# Substitutions in a minibinder against a bacterial FHA domain

The surface this binder covered was a patch of β-strands and neighboring loops, with tyrosine, threonine and alanine side chains set among charged residues. It belonged to a bacterial FHA domain-containing protein, and the binder was a largely helical chain of 75 residues. All structures were modelled, and every effect on binding was a computed judgment of the interface rather than a measurement.

Target sequence: MAICQCAVCSRYYDDTRFAVCPYCNAQGNAMADEMKTEAYGDAVRSEEKTIGLYFQEQDFDPVTGWLVCVSGTVRGRSFELHMNRNFIGRDRMMDIAITDDPRLCRQKHLSVTYDRRSDHFYIKNENGSVFVNNSPVQKAMELKENDTIRFGSGCYVFVPYCKQERGWQADENR

Starting binder: NPISPDLSEEEQLAAAEEMYGDMTDKEATISLIEEYDDPKEYNFMIRVLYRLMRLRRRANRSGHRRSHRRSHRRQ

Predicted starting complex, target first:
Amino acid sequence: MAICQCAVCSRYYDDTRFAVCPYCNAQGNAMADEMKTEAYGDAVRSEEKTIGLYFQEQDFDPVTGWLVCVSGTVRGRSFELHMNRNFIGRDRMMDIAITDDPRLCRQKHLSVTYDRRSDHFYIKNENGSVFVNNSPVQKAMELKENDTIRFGSGCYVFVPYCKQERGWQADENR
Amino acid sequence: NPISPDLSEEEQLAAAEEMYGDMTDKEATISLIEEYDDPKEYNFMIRVLYRLMRLRRRANRSGHRRSHRRSHRRQ
């Protein structure tokens, strides 16, 4: 049983039993967004194209940290965190796909974001529940080295590679 | 609502100052993560925020403005 919040209607459902939210038939994706995005997308696309071109030219997407599973279904596995948003879920299309955890939402159970300018990491509960050091995550919060994170059926320890003394600082002079 | 990328850089910075000017860098970053799930929107907004924060640090080092942090007067 994986209880997940529908991103469209905010109701909770078991996404191991229903392929789409049974209340509104959304495809499990909150991007019922909008076309405002089109005008926004042109300039963002320019900015994103520049950013994408930068990354593409360097072909460089290094590990920034890890989640190490210390208990639960996938105990002993580690999962790499990369630049910017890392969405975690059961679906193989997630940035971090943990397909073996039946209590994990298919899409976007949680996210971990690495901020390259501060070398800080942030965790946010998206569609599923998340606990950090035994406290529920209800809004995005900073992760600290060795924080214990519980989601799905597992318990994880956060281990940063990027921290003040160590990192991948290609554009320090931004 | 995200800042429109069609605005000039000056207008983007003015909007960011209105939205995040009284927040610390961490508070503003958390706010962006809360508001923008789409990576494209997040990446744009965080870059605008970083420009604002860089300008604020430079202005504070110059010491010509009275900020509430400098209340302070002699500062």

At the start, the binder's second helix lay across target Tyr122, Lys124 and Ala140, the following loop met target Arg85, and the third helix reached target Asp115 and Arg117. Each step altered the baseline, meaning the best design so far.

## Step 1: Tyr36Lys and Phe44Tyr

Together, Tyr36Lys and Phe44Tyr decreased the binder's predicted affinity. Loop residue 36 lost its backbone hydrogen bond to target Arg85, and binder Asp37 lost its salt bridge to the same arginine. Residue 44 left target Tyr40 and only grazed target Ala43. A lysine may be unwelcome near Arg85, but neither substitution was tested alone.

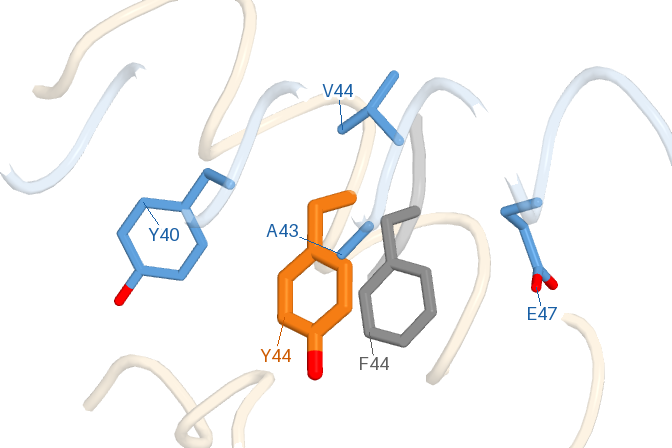
Phe44Tyr near target Tyr40 and Ala43, with the old side chain gray, the new one orange and target residues blue. Here and below, any dashes link polar atoms that lie close in one sampled model; the description keeps to bonds found in a majority of the models.

## Step 2: Asn43Tyr

Relative to the baseline, Asn43Tyr made the modelled interaction stronger, and it was carried forward. Both side chains, in the third helix, merely brushed target Asn84. The binder shifted, bringing its Arg57 near the like-charged target Arg117. These contacts did not explain the gain.

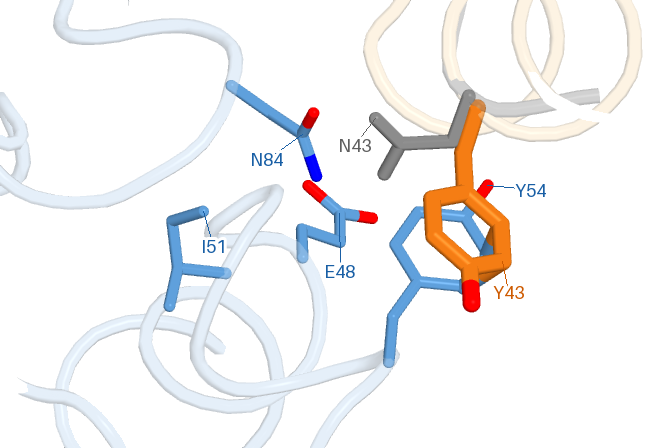
Asn43Tyr with target Ile51, Tyr54 and Asn84.

## Step 3: Arg47Trp

With Arg47Trp, binding was expected to decrease. The third-helix arginine had sat near target Arg116, a potential repulsion, whereas tryptophan packed against target Glu47 and Ile51. The binder adopted a different pose, so the new packing may have come at the expense of a better overall fit.

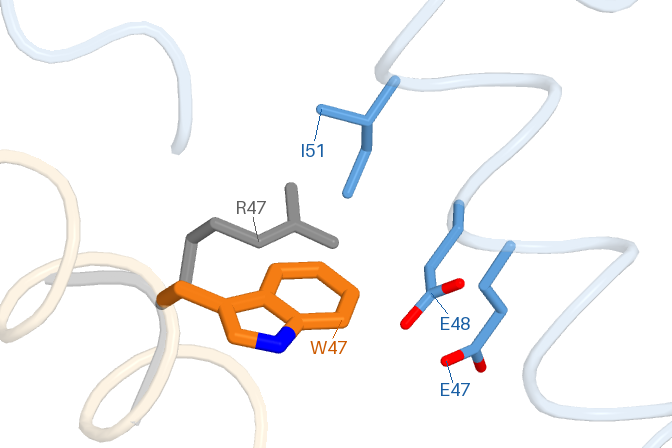
Arg47Trp with target Glu47, Glu48 and Ile51.

## Step 4: Lys26Ile

The Lys26Ile variant was predicted to bind far worse. From the second helix, lysine had lain against target Tyr122 and formed a salt bridge with target Glu142. Isoleucine cannot supply that charge, which may be why the variant had no reliable placement.

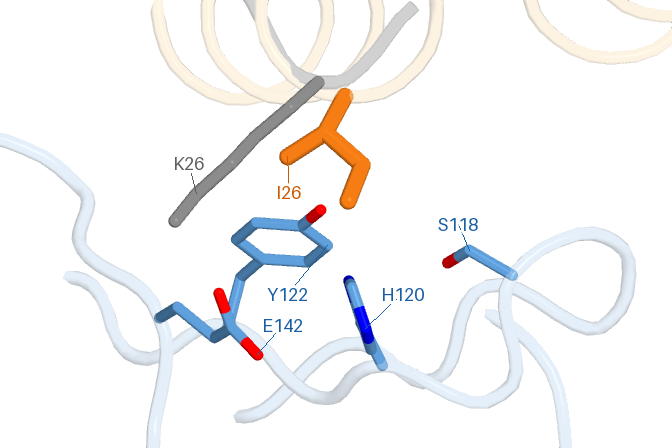
Lys26Ile superposed on the baseline pose, with target Tyr122 and Glu142.

## Step 5: Met45Gln and Met53Leu

Met45Gln with Met53Leu sharply decreased predicted affinity and left the binding pose uncertain. In the third helix, Met53 had rested on target Arg117, while Met45 had no consistent target contact. Either altered packing or a disturbed binder fold could have been responsible.

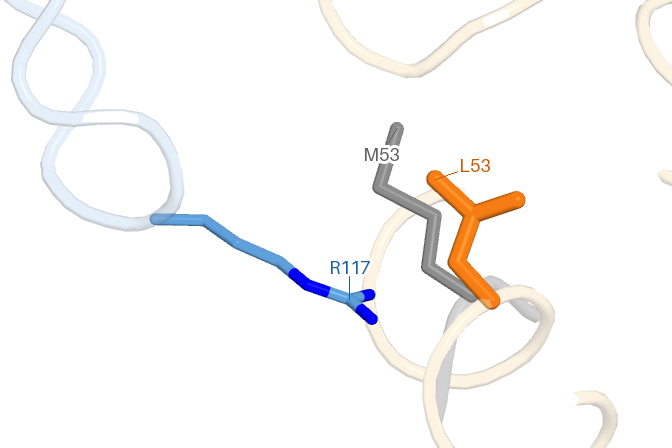
Met53Leu superposed on the baseline pose, with target Arg117.

## Step 6: Thr29Met and Tyr50Asp

Thr29Met and Tyr50Asp together made the computed interaction stronger, and both joined Asn43Tyr in the baseline. Methionine kept threonine's contacts with target Asp115 and Tyr122. Tyr50 had hydrogen-bonded to target Asp115 and packed along target residues 115 to 117, while aspartate touched only Arg117.

The binder shifted so that its Asp25 formed a salt bridge with target Arg117, despite nearing target Asp115. Binder Ile46 also packed against Arg117, and binder Arg57 moved away. A more acidic, less bulky face plausibly suited this arginine.

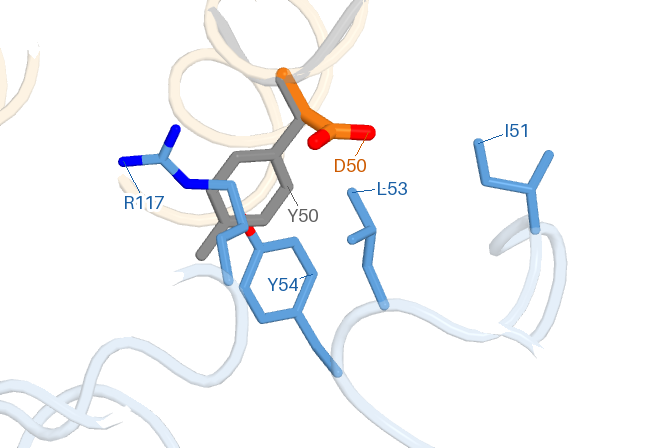
Tyr50Asp with target Tyr54 and Arg117.

## Step 7: Lys26Asp

With Lys26Asp, binding was expected to fall steeply. Aspartate hydrogen-bonded to target His120 and Tyr122, but replaced the salt bridge to target Glu142 with a like-charge pairing. In the shifted pose, binder Glu34 also lost its backbone hydrogen bond to target Lys124. As with isoleucine, the missing positive charge was the likely cause.

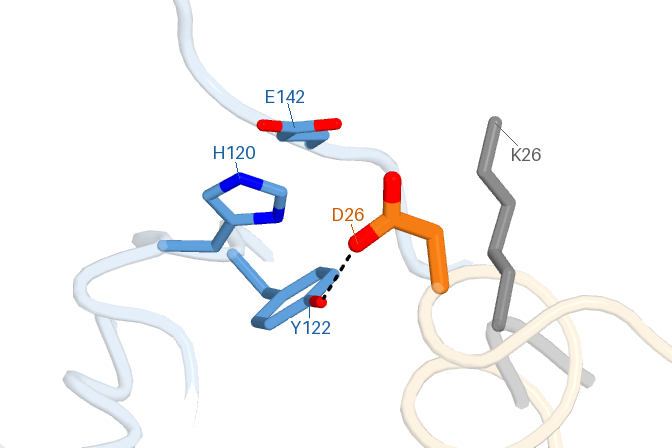
Lys26Asp with target His120, Tyr122 and Glu142.

## Step 8: Tyr42Asn

The Tyr42Asn variant bound much worse in the model. Early in the third helix, the ring had covered target Asn84, Arg85 and Thr113, whereas asparagine scarcely reached Arg85. Binder Ile33 gained a backbone hydrogen bond to Arg85, but Glu34 lost its own to target Lys124. The smaller side chain probably left this patch underfilled.

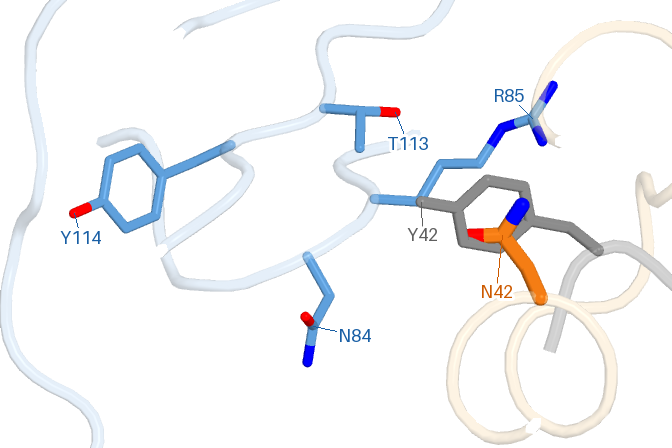
Tyr42Asn with target Asn84, Arg85 and Thr113.

## Step 9: Tyr42Pro

Tyr42Pro greatly decreased the binder's predicted affinity. Proline kept none of tyrosine's contacts, and the binder took a different pose. Proline can distort a helix, but the asparagine result suggested that losing the ring was costly enough.

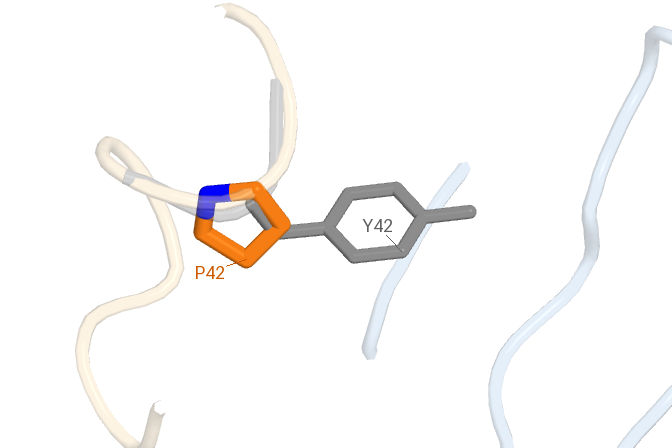
Tyr42Pro, with no target residue close enough to be drawn.

## Step 10: Met29Ile and Met53Gln

Relative to the baseline, Met29Ile with Met53Gln made the predicted interaction weaker. Isoleucine still packed on target Asp115 and Tyr122, while glutamine lost Met53's faint contact with target Arg117. As the binder shifted, its Asp25 lost the bridge to Arg117 and its Tyr42 left target Asn84. Those losses may explain the decline, though either substitution could have caused them.

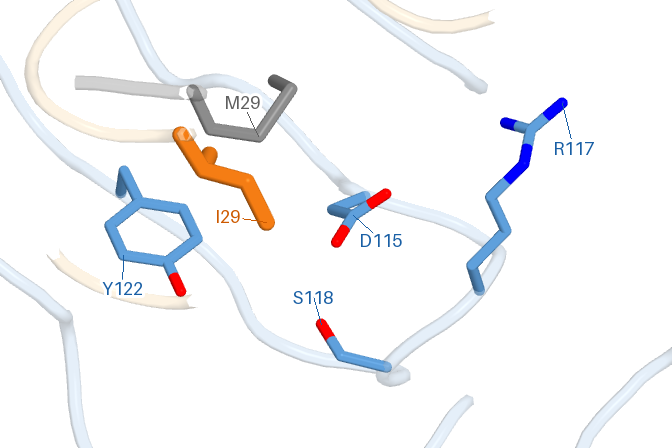
Met29Ile with target Asp115, Arg117 and Tyr122.

## Step 11: Asp25Glu

With Asp25Glu, binding was expected to decrease. Glutamate kept the charge at this second-helix position, yet made only glancing contact with target Arg117 in place of a salt bridge. Binder Ile46 and Leu49 also came off that arginine, and binder Arg57 approached it. Side-chain length apparently mattered as well as charge.

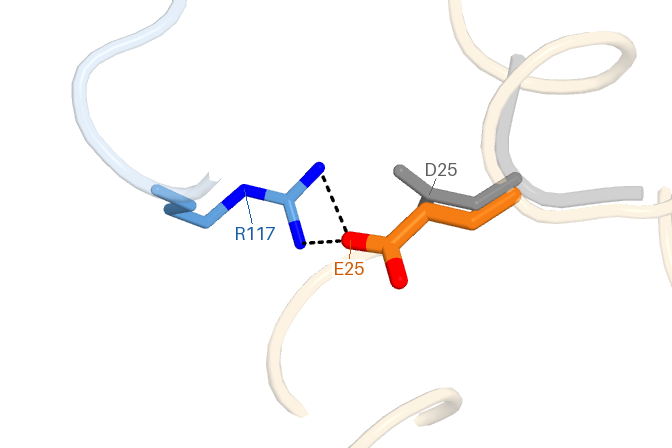
Asp25Glu with target Arg117.

## Step 12: Lys26Tyr and Met29Ile

The variant carrying Lys26Tyr and Met29Ile was predicted to bind far worse, and no dependable pose emerged. It gave up the lysine that had paired with target Glu142 and the methionine that had lain on target Asp115 and Tyr122. This fitted the earlier results at position 26, although Met29Ile may have contributed.

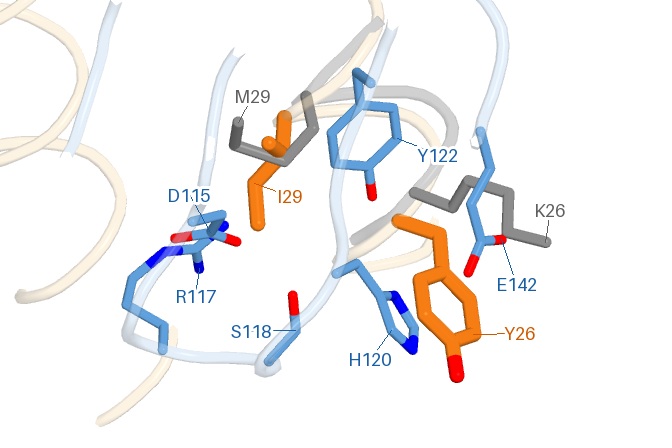
Lys26Tyr and Met29Ile superposed on the baseline pose, with target Asp115, Tyr122 and Glu142.

## Step 13: Met29Thr and Tyr43Asn

Met29Thr with Tyr43Asn left predicted affinity about unchanged, so the baseline stayed. Threonine retained the packing on target Asp115 and Tyr122 and added a hydrogen bond to target Arg117. Tyr43, which by now lay against target Tyr54 and Phe55, gave way to an asparagine hydrogen-bonded to target Asn84.

These reversions left Tyr50Asp as the only difference from the starting binder, suggesting that it could deliver most of the predicted gain alone.

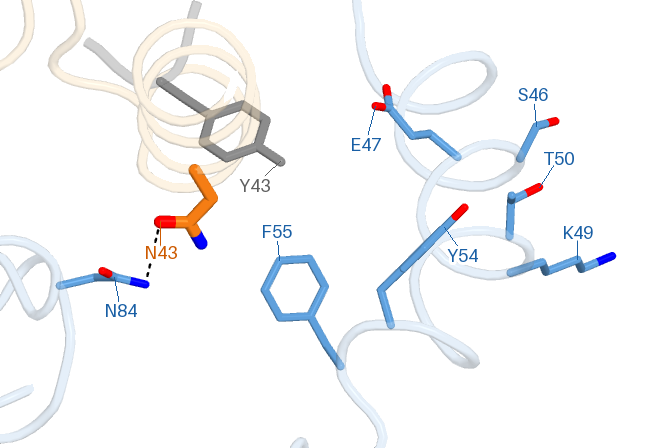
Tyr43Asn with target Tyr54, Phe55 and Asn84.

## Step 14: Asp25Asn and Leu49Ala

Asp25Asn and Leu49Ala made the modelled interaction much weaker. Asparagine hydrogen-bonded to target Asp115 and Arg117 but could not form a salt bridge, and alanine lost leucine's packing on Arg117. Binder Glu34, Tyr42 and Ile46 also shed contacts. Removing both charge pairing and nonpolar cover from the arginine probably hurt, in unknown proportions.

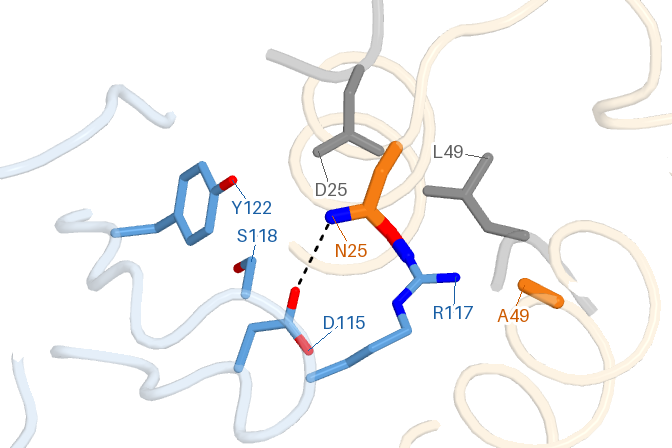
Asp25Asn and Leu49Ala with target Asp115 and Arg117.

## Step 15: Glu41Tyr

With Glu41Tyr, binding was expected to stay level, and the substitution was not kept. The third-helix glutamate had formed a salt bridge with target Arg11, whereas tyrosine found no stable partner. Binder Ile46 also slipped off target Arg117. Both contacts appeared dispensable here.

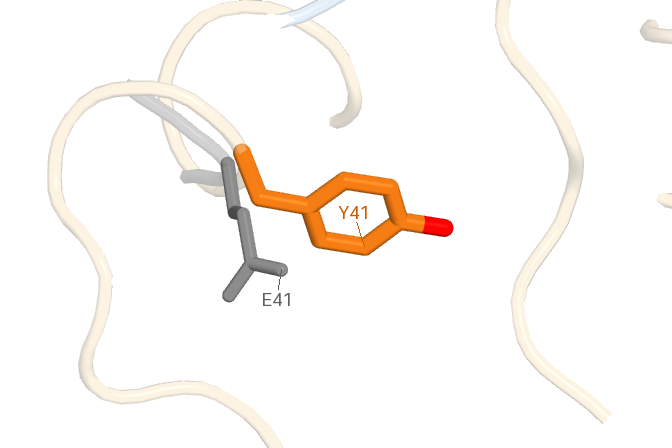
Glu41Tyr, with no target residue within drawing range.

## Step 16: Ile33Phe

The Ile33Phe variant was computed to bind far worse and could not be placed with confidence. The second-helix isoleucine had nestled among target Thr113, Tyr122, Lys124 and Ala140. Phenylalanine is also hydrophobic, but its ring was probably too large or the wrong shape for that space.

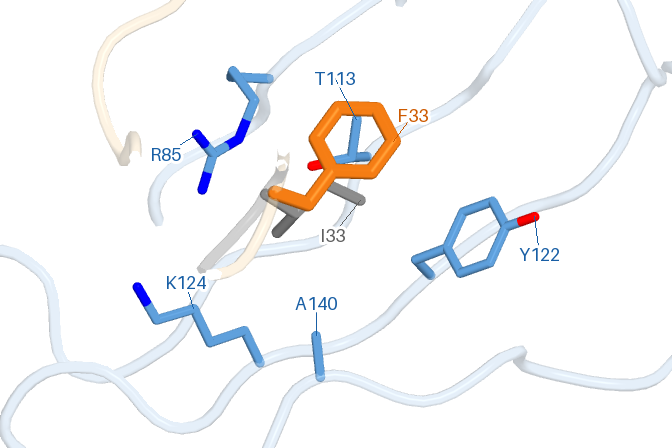
Ile33Phe superposed on the baseline pose, with target Thr113, Tyr122, Lys124 and Ala140.

## Step 17: Arg47Asp

Arg47Asp did not appreciably alter predicted affinity and was not adopted. Neither side chain made a lasting target contact, although the pose shifted and binder Tyr43 gained packing on target Asn84. With no partner in this pose, position 47 seemed indifferent to charge reversal.

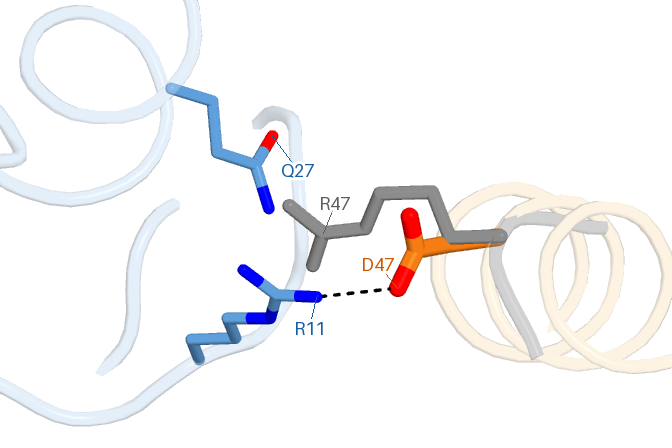
Arg47Asp with target Arg11 and Gln27.

## Step 18: Met53Asp

Relative to the baseline, Met53Asp made the predicted interaction weaker. Aspartate formed a salt bridge with target Arg117, which methionine had only skimmed. However, the binder shifted, its Glu34 lost the backbone hydrogen bond to target Lys124, and its Ile46 left Arg117. The new bridge apparently did not repay that rearrangement.

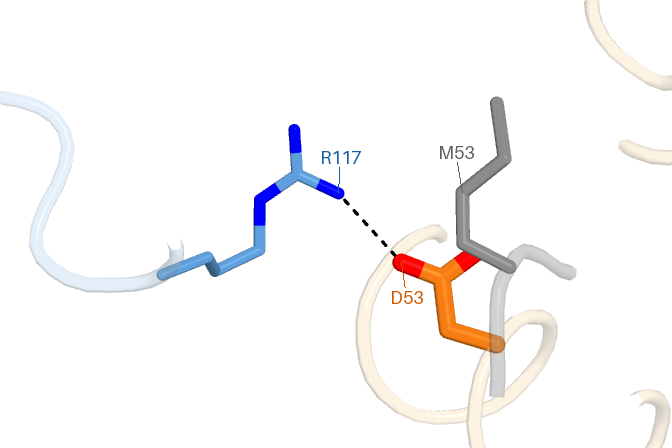
Met53Asp with target Arg117.

## The best design and what the target wants

The best design came from step 6 and carried Thr29Met, Asn43Tyr and Tyr50Asp. It was predicted to bind far better than the start, with a confidently modelled interface.

Final binder: NPISPDLSEEEQLAAAEEMYGDMTDKEAMISLIEEYDDPKEYYFMIRVLDRLMRLRRRANRSGHRRSHRRSHRRQ

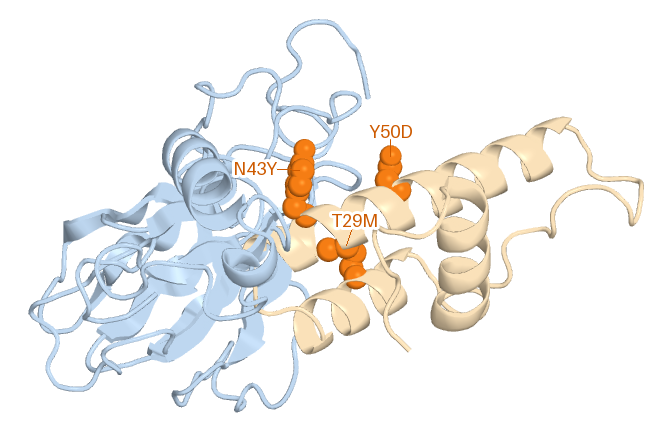
The final complex, with the target pale blue, the binder pale orange and side chains that differ from the start as orange spheres.

The predictions favored three anchors on the binder: a positive Lys26 facing target Glu142, a compact hydrophobic Ile33 against target Thr113, Tyr122, Lys124 and Ala140, and an aromatic Tyr42 over target Asn84, Arg85 and Thr113. Backbone hydrogen bonds from binder Glu34 and Tyr36 to target Lys124 and Arg85, respectively, accompanied them.

Around target Arg117, the predictions favored short acidic side chains at binder positions 25 and 50, with nonpolar Leu49 and Met53 alongside. Binder positions 29, 41, 43 and 47 allowed some latitude. The changes to avoid were removing the positive charge at 26, enlarging 33, shrinking 42, lengthening the acid at 25, and adding contacts that pulled the binder out of position, as Trp47 and Asp53 appeared to do.